# Side-chain swaps in a minibinder for protein unc-119 homolog A

The target was protein unc-119 homolog A.

Target sequence: MIDFTRFKIRDMETGTVLFEITKPPTPGDKKHCDPNAGRFVRYQFTPAFLQLRQVGATVEFTVGDNPINNFRMIERHYFRNQLLKSFDFEFGFCMPSSKNTCEHIYEFPALSEEIMREMILHPYETQSDSFYFVDNKLVMHNKADYSYSGGP

Starting binder sequence: QDPRDSPAVIIGIIMSFAYPFLKPLAARYDPRDYELRVILVLDDDGRARVRAFIESDGELIEIFRQ

No binding experiments stand behind this account; structures and outcomes alike are predictions.

## The two ends of the binder

The first step was Pro3→Val, in the binder's opening loop, where proline rested against target Leu84. The change seemed to do nothing for predicted binding. Valine kept that contact and also reached target Ile115, apparently to little benefit. The starting design remained the parent sequence, the best so far and the basis for the next swap.

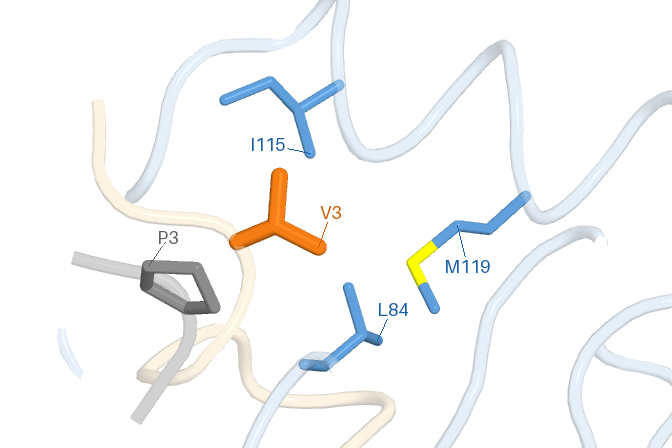
Pro3→Val beside target Leu84, Ile115 and Met119, with the old side chain gray, the new one orange and target residues blue. Each close-up shows one of several predicted models, with close polar atoms joined by dashes; only those that persist from model to model count as bonds in the text.

Phe64→Glu replaced a third-strand ring that lay against target Phe19 and Ile21. With glutamate introduced, predicted affinity held steady, and the parent sequence stayed. Glu64 only grazed Ile21, while binder Gln66 lost its contacts with target Leu18 and Phe19, suggesting that this patch contributed little.

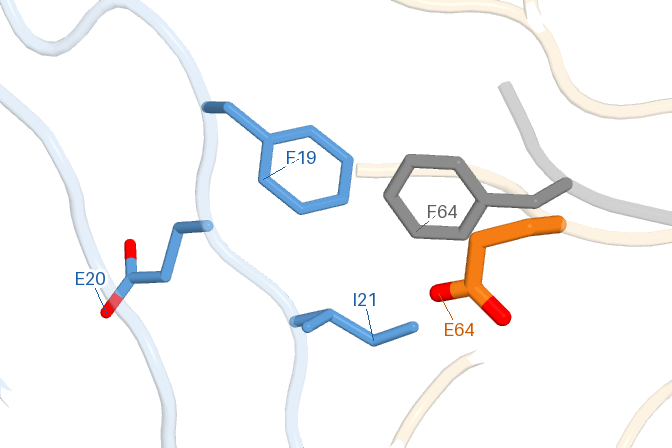
Phe64→Glu with target Phe19, Glu20 and Ile21.

## The helix and the first strand

Ile14→Met changed a helix residue nestled among target Ile9, Val55, Ala57 and Tyr106. When methionine was introduced, the complex was predicted to be weaker. The variant could not be placed reliably, so its contacts are unknown, but a longer, more flexible chain may have fitted this hydrophobic pocket less well.

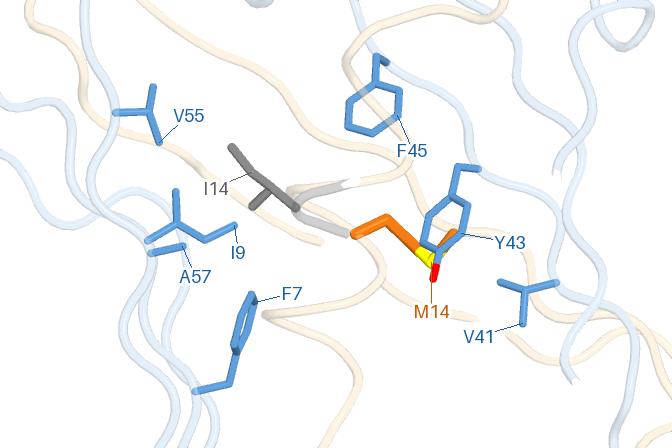
Ile14→Met overlaid on the parent's pose, near target Ile9, Val55 and Ala57.

Ile14→Val + Met15→Val shortened both that isoleucine and its neighbor, which touched target Phe19, Tyr43 and Phe45. The variant's modelled engagement likely faded, and no dependable pose emerged. Valines might have underfilled the space, and they favor helices only weakly, but neither swap was tested alone.

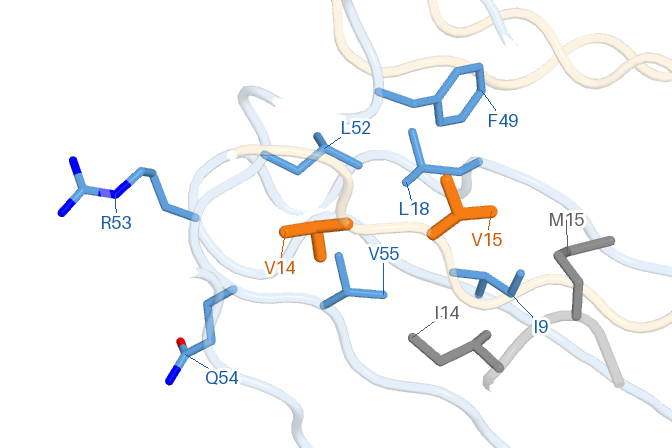
Ile14→Val + Met15→Val overlaid on the parent's pose, near target Ile9, Leu18, Phe49 and Val55.

Ile11→Leu moved a side-chain branch within an aromatic cluster formed by target Phe45, Phe49 and Phe108. The change seemed to help predicted binding greatly, and Leu11 entered the parent sequence. Leucine touched the same rings. Elsewhere, binder Phe17 gained target Phe87, binder Arg4 left target Lys85, and binder Met15 lost a backbone hydrogen bond to target Tyr43. These shifts hardly explain so large a gain. Leucine branches farther from the backbone, which may have suited both the helix and the pocket's shape.

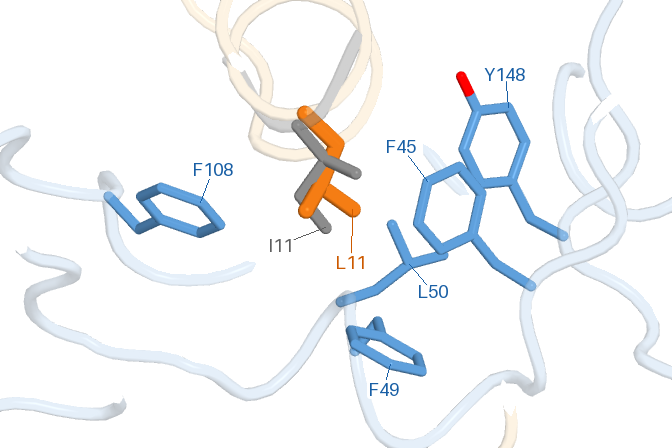
Ile11→Leu among target Phe45, Phe49 and Phe108.

Ile13→Pro + Leu40→Phe altered a helix residue touching target Lys85 and Phe87 and a strand residue touching target Phe45 and Phe49. With both introduced, predicted affinity fell sharply, leaving no trustworthy pose. Proline lacks the backbone NH that a helix needs, and phenylalanine may have crowded the target's rings; either could have been responsible.

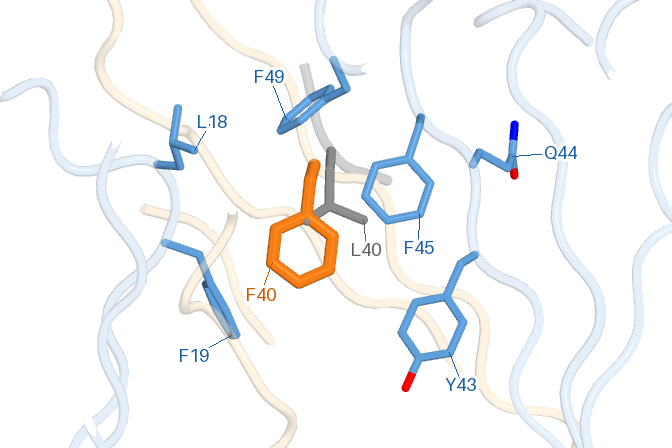
Leu40→Phe overlaid on the parent's pose, near target Tyr43, Phe45 and Phe49.

Leu40→Gly removed that strand side chain altogether, at a position whose backbone paired with target Gln44 and Thr46. The complex was predicted to be weaker. Glycine preserved the backbone hydrogen bonds but lost the packing against Phe45 and Phe49, suggesting that strand pairing worked best with a hydrophobic side chain supporting it.

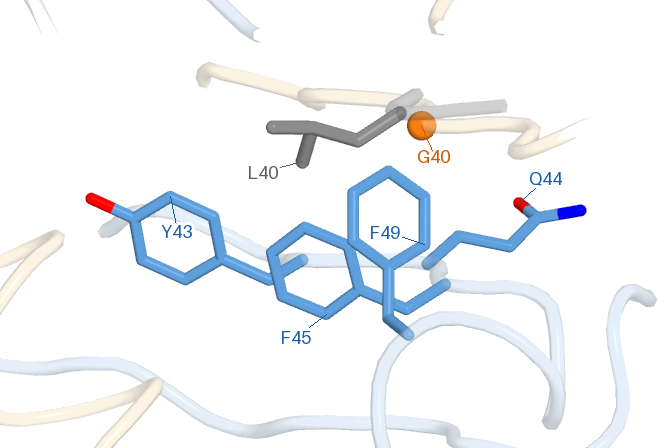
Leu40→Gly beside target Gln44, Phe45 and Phe49.

## The tail, the opening loop and the helix ends

Phe64→Glu + Gln66→Asn combined the earlier glutamate swap with a shorter terminal residue. Gln66 had hydrogen-bonded to the backbone of target Leu18 and Glu20 and, like Phe64, touched target Phe19. This variant's predicted engagement likely faded. Glu64 had no lasting contact, and Asn66 merely brushed target Thr22. Because Phe64→Glu alone had been neutral in the earlier parent, the cost probably came from Asn66 or from loosening both positions together.

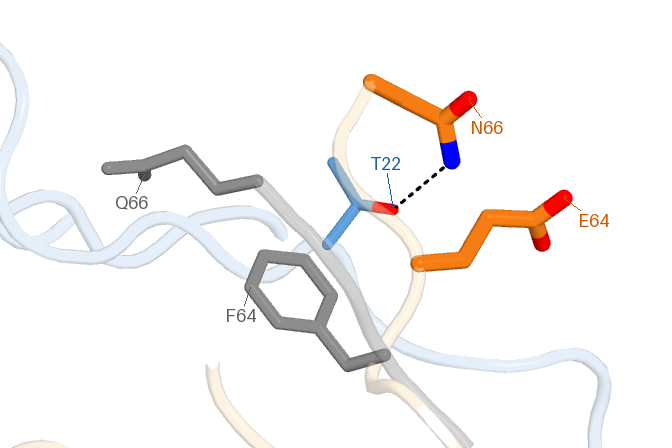
Phe64→Glu + Gln66→Asn near target Thr22, with the old binder overlaid on the new pose.

Ala8→Arg + Leu22→Tyr enlarged two helix residues. Ala8 sat against target Met119 and Tyr148, whereas Leu22 only skimmed target Phe19, Ile21 and Tyr43. The change seemed to hurt predicted binding badly, and the binder's placement became uncertain. Arginine may have been too large for alanine's niche, though the tyrosine could also have contributed.

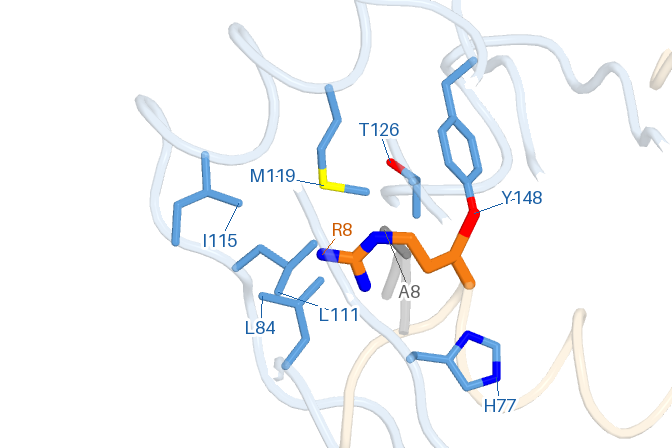
Ala8→Arg with target Leu111, Met119 and Tyr148.

Arg4→Asp reversed a charge in the opening loop, where arginine touched target Leu84. With aspartate introduced, computed affinity fell. Asp4 kept Leu84 and added target Lys85, seemingly a favorable neighbor for an acid, and further contacts appeared elsewhere. The contacts did not explain this loss.

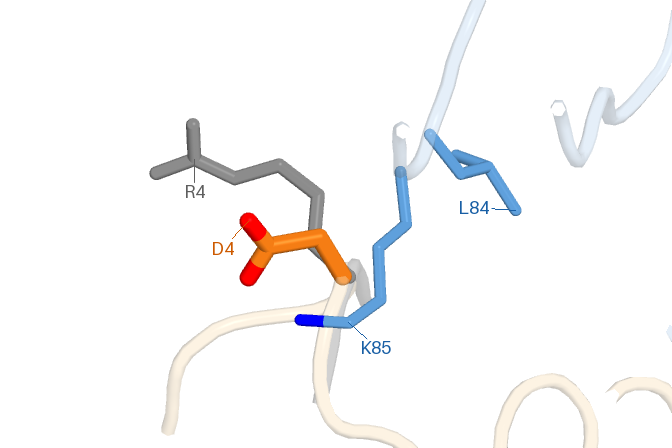
Arg4→Asp beside target Leu84 and Lys85.

## The flanks and far end of the helix

Tyr19→Ser trimmed a helix residue that hydrogen-bonded to the backbone of target Gly38 and lay against target Val41, Tyr132, Met140 and Asn142. When serine was introduced, the modelled complex was weaker. Ser19 reached only Asn142, forming a hydrogen bond, and binder Ser16 lost its hydrogen bonds to target Glu75 and Ser130. The ring probably both filled space and steadied this stretch of helix.

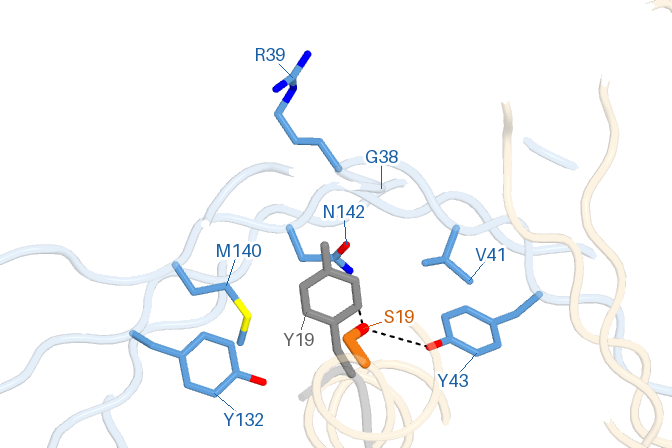
Tyr19→Ser among target Gly38, Val41, Tyr132, Met140 and Asn142.

Val9→Tyr + Arg37→Trp placed aromatics at a helix position touching target His77 and Lys85 and a strand position grazing target Arg42 and Gln44. Predicted engagement likely faded a great deal. Tyr9 kept valine's partners and Trp37 settled against Arg42 and Gln44, but target Lys85 lost its salt bridge with binder Asp5 and its contact with binder Ile13. Extra bulk near that lysine may have been disruptive, although the two swaps' effects could not be separated.

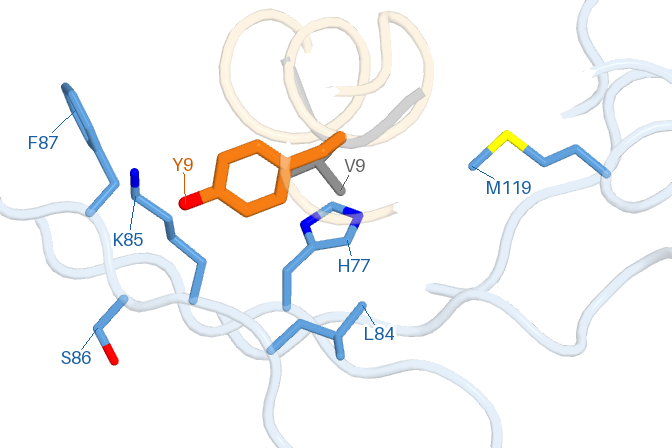
Val9→Tyr with target His77, Leu84, Lys85 and Phe87.

Leu25→Lys put a charge on a helix residue that leaned on target Pro24. The change seemed to hurt predicted binding. Lysine lay against target Lys23 instead, while binder Ala48 gained a backbone hydrogen bond to target Leu18 and binder Gln66 lost its own bond there. Trading a nonpolar contact for a positively charged neighbor was a plausible cost.

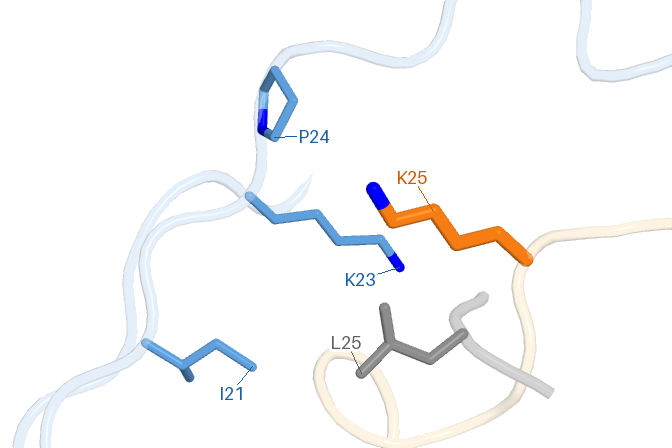
Leu25→Lys near target Ile21, Lys23 and Pro24.

Lys23→Arg + Pro24→Ala changed the binder's own residues 23 and 24. The lysine hydrogen-bonded to the backbone of target Pro35 and Ala37 and touched target Met140; the proline had no stable partner. With the pair introduced, predicted affinity rose, and both swaps joined the parent sequence. Arg23 made only glancing contacts, while Ala24 met target Pro24. Removing a proline may have relaxed the helix, but neither swap could be credited alone.

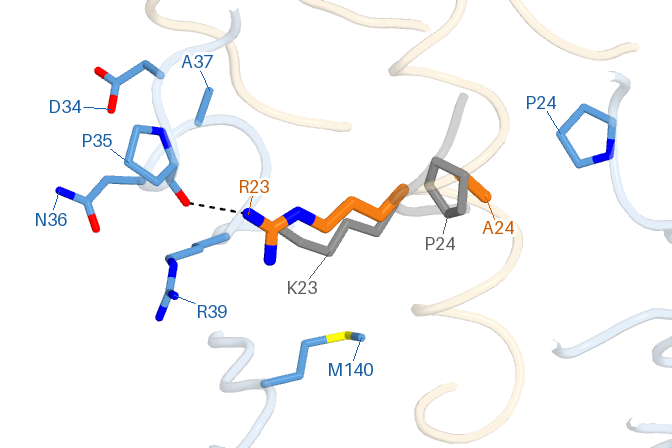
Lys23→Arg + Pro24→Ala with target Pro24, Pro35, Ala37 and Met140.

## The pockets around the helix

Ala8→Ser + Ile14→Trp revisited the alanine beside target Met119 and Tyr148 and the isoleucine now surrounded by target Ile9, Val55, Tyr106 and Phe108. When these swaps were introduced, the predicted complex was far weaker. Ser8 scarcely reached Tyr148, and Trp14 kept Ile9 but exchanged its other partners for target Ala57 and His104. An oversized ring, lost packing at position 8, or both may have been to blame.

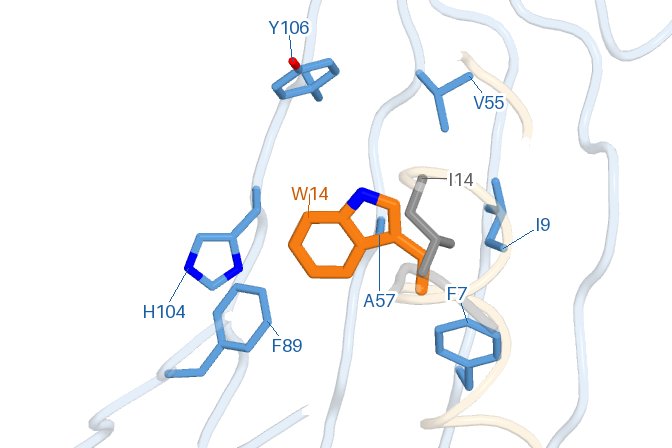
Ile14→Trp among target Ile9, Val55, Ala57, His104 and Tyr106.

Pro20→Met replaced a helix proline resting on target Tyr132 and Met140. The variant's modelled engagement likely remained steady, and it was not carried forward. Methionine added target Phe4 and Phe71, but contacts elsewhere slipped, including that of binder Met15 with target Phe19. Gains and losses may have cancelled; removing a helix proline was not automatically useful.

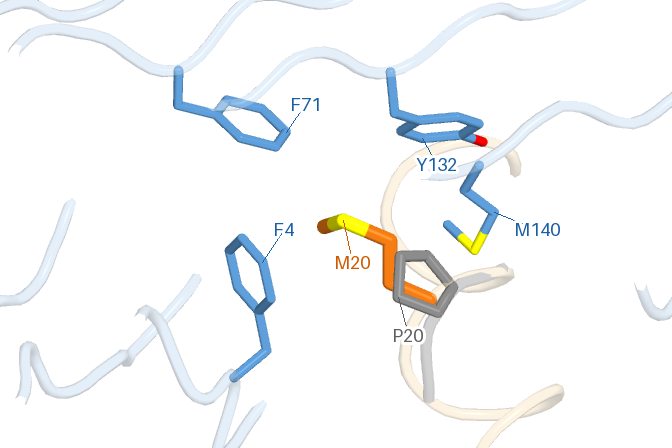
Pro20→Met with target Phe4, Phe71, Tyr132 and Met140.

Tyr19→His + Ile39→Arg changed the ring beside target Val41, Tyr132, Met140 and Asn142, along with a strand residue touching target Gln44. The change seemed to do nothing to predicted binding, so the parent sequence stood. His19 hydrogen-bonded to the backbone of target Gly38 and Arg39 and touched target Phe40, Val41 and Asn142, while Arg39 of the binder kept Gln44. Unlike serine, histidine may have preserved enough of tyrosine's mix of bulk and polarity.

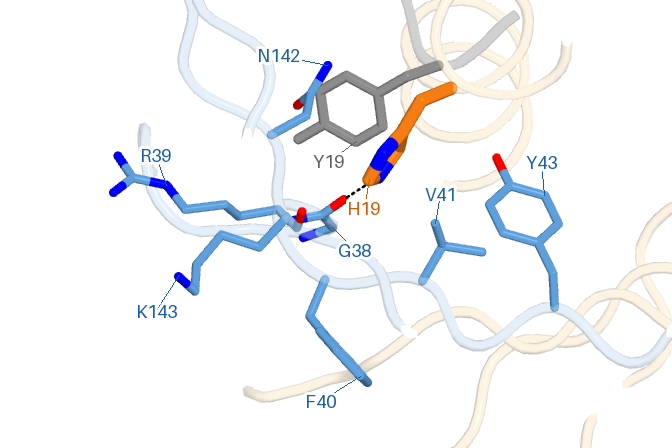
Tyr19→His near target Gly38, Arg39, Phe40, Val41 and Asn142.

Pro7→Arg + Val9→Leu altered the start of the helix, where proline met target Leu50, Phe108, Pro109 and Leu111, and valine met target His77 and Lys85. With both introduced, predicted affinity fell steeply. Arg7 formed hydrogen bonds to the backbone of Leu50 and Pro109, and Leu9 added target Phe87. However, binder Arg4 left target Leu84, and binder Asp5 lost its salt bridge to Lys85. One or both swaps may have unsettled the opening loop, outweighing the new contacts.

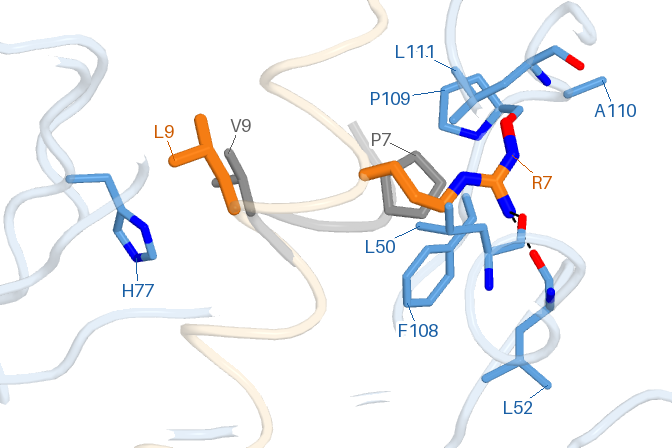
Pro7→Arg + Val9→Leu with target Leu50, His77, Phe108, Pro109 and Leu111.

Phe17→Tyr + Arg37→Pro added a hydroxyl to a ring enclosed by target Phe7, Val59, Met73, Phe87 and Phe89, and replaced the strand arginine that skimmed target Arg42 and Gln44. The resulting complex was predicted to be far weaker. Tyr17 hydrogen-bonded to target Tyr106 but lost Phe87, and Pro37 had no persistent contact. Burying a hydroxyl may have cost more than the bond repaid, or proline may have distorted the pairing strand.

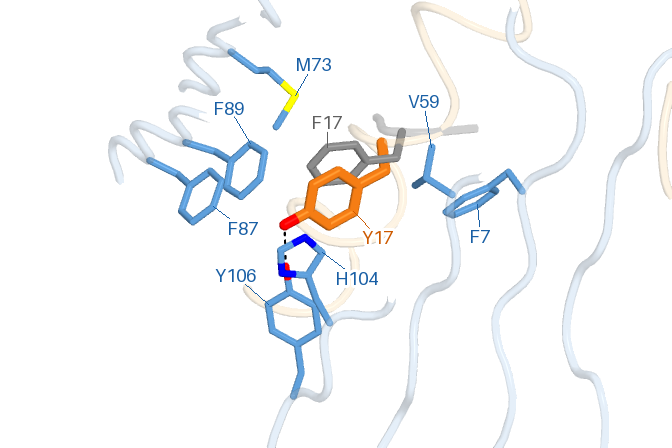
Phe17→Tyr among target Phe7, Val59, Met73, Phe89 and Tyr106.

## The whole interface

The best design carried Ile11→Leu + Lys23→Arg + Pro24→Ala and was predicted to bind far better than the start, with a confidently modelled interface.

Final binder sequence: QDPRDSPAVILGIIMSFAYPFLRALAARYDPRDYELRVILVLDDDGRARVRAFIESDGELIEIFRQ

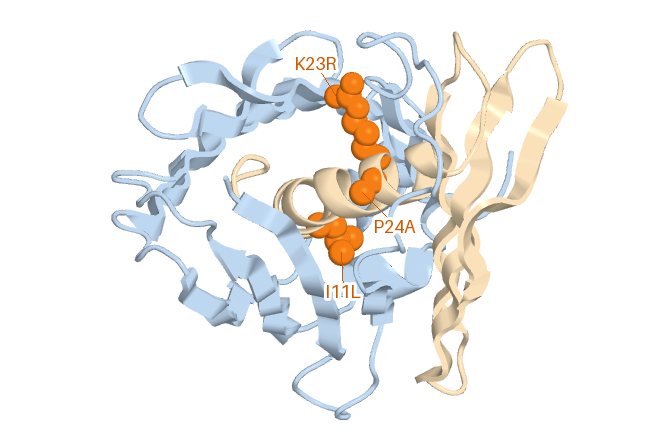
The final complex, with the target pale blue, the binder pale orange and side chains that differ from the start as orange spheres.

The predictions favored a hydrophobic helix closely fitted to the target's aromatic lining. On the binder, that meant leucine over isoleucine at 11 but isoleucine at 14, where every variant with a replacement fared worse. Position 19 appeared to need a ring capable of hydrogen bonding, and position 25 preferred leucine to lysine. Arg23 and Ala24 were favored as a pair. Binder Pro7, Ala8, Val9, Ile13, Met15 and Phe17 supplied further nonpolar packing, though they were changed only in double swaps, and Ser16 offered hydrogen bonds to target Glu75 and Ser130.

Beside the helix, the predictions favored a strand in which binder Leu36, Val38 and Leu40 paired with the target backbone from Phe40 to Thr46, with the Leu40 side chain covering target Phe45 and Phe49. Binder positions 3, 20 and 64 tolerated the single swaps tried. The computed outcomes argued against stripping the side chains at 19 or 40 and against aspartate at 4. More tentatively, they argued against bulky residues at the helix start, new prolines in the central helix or pairing strand, and loosening positions 64 and 66 together.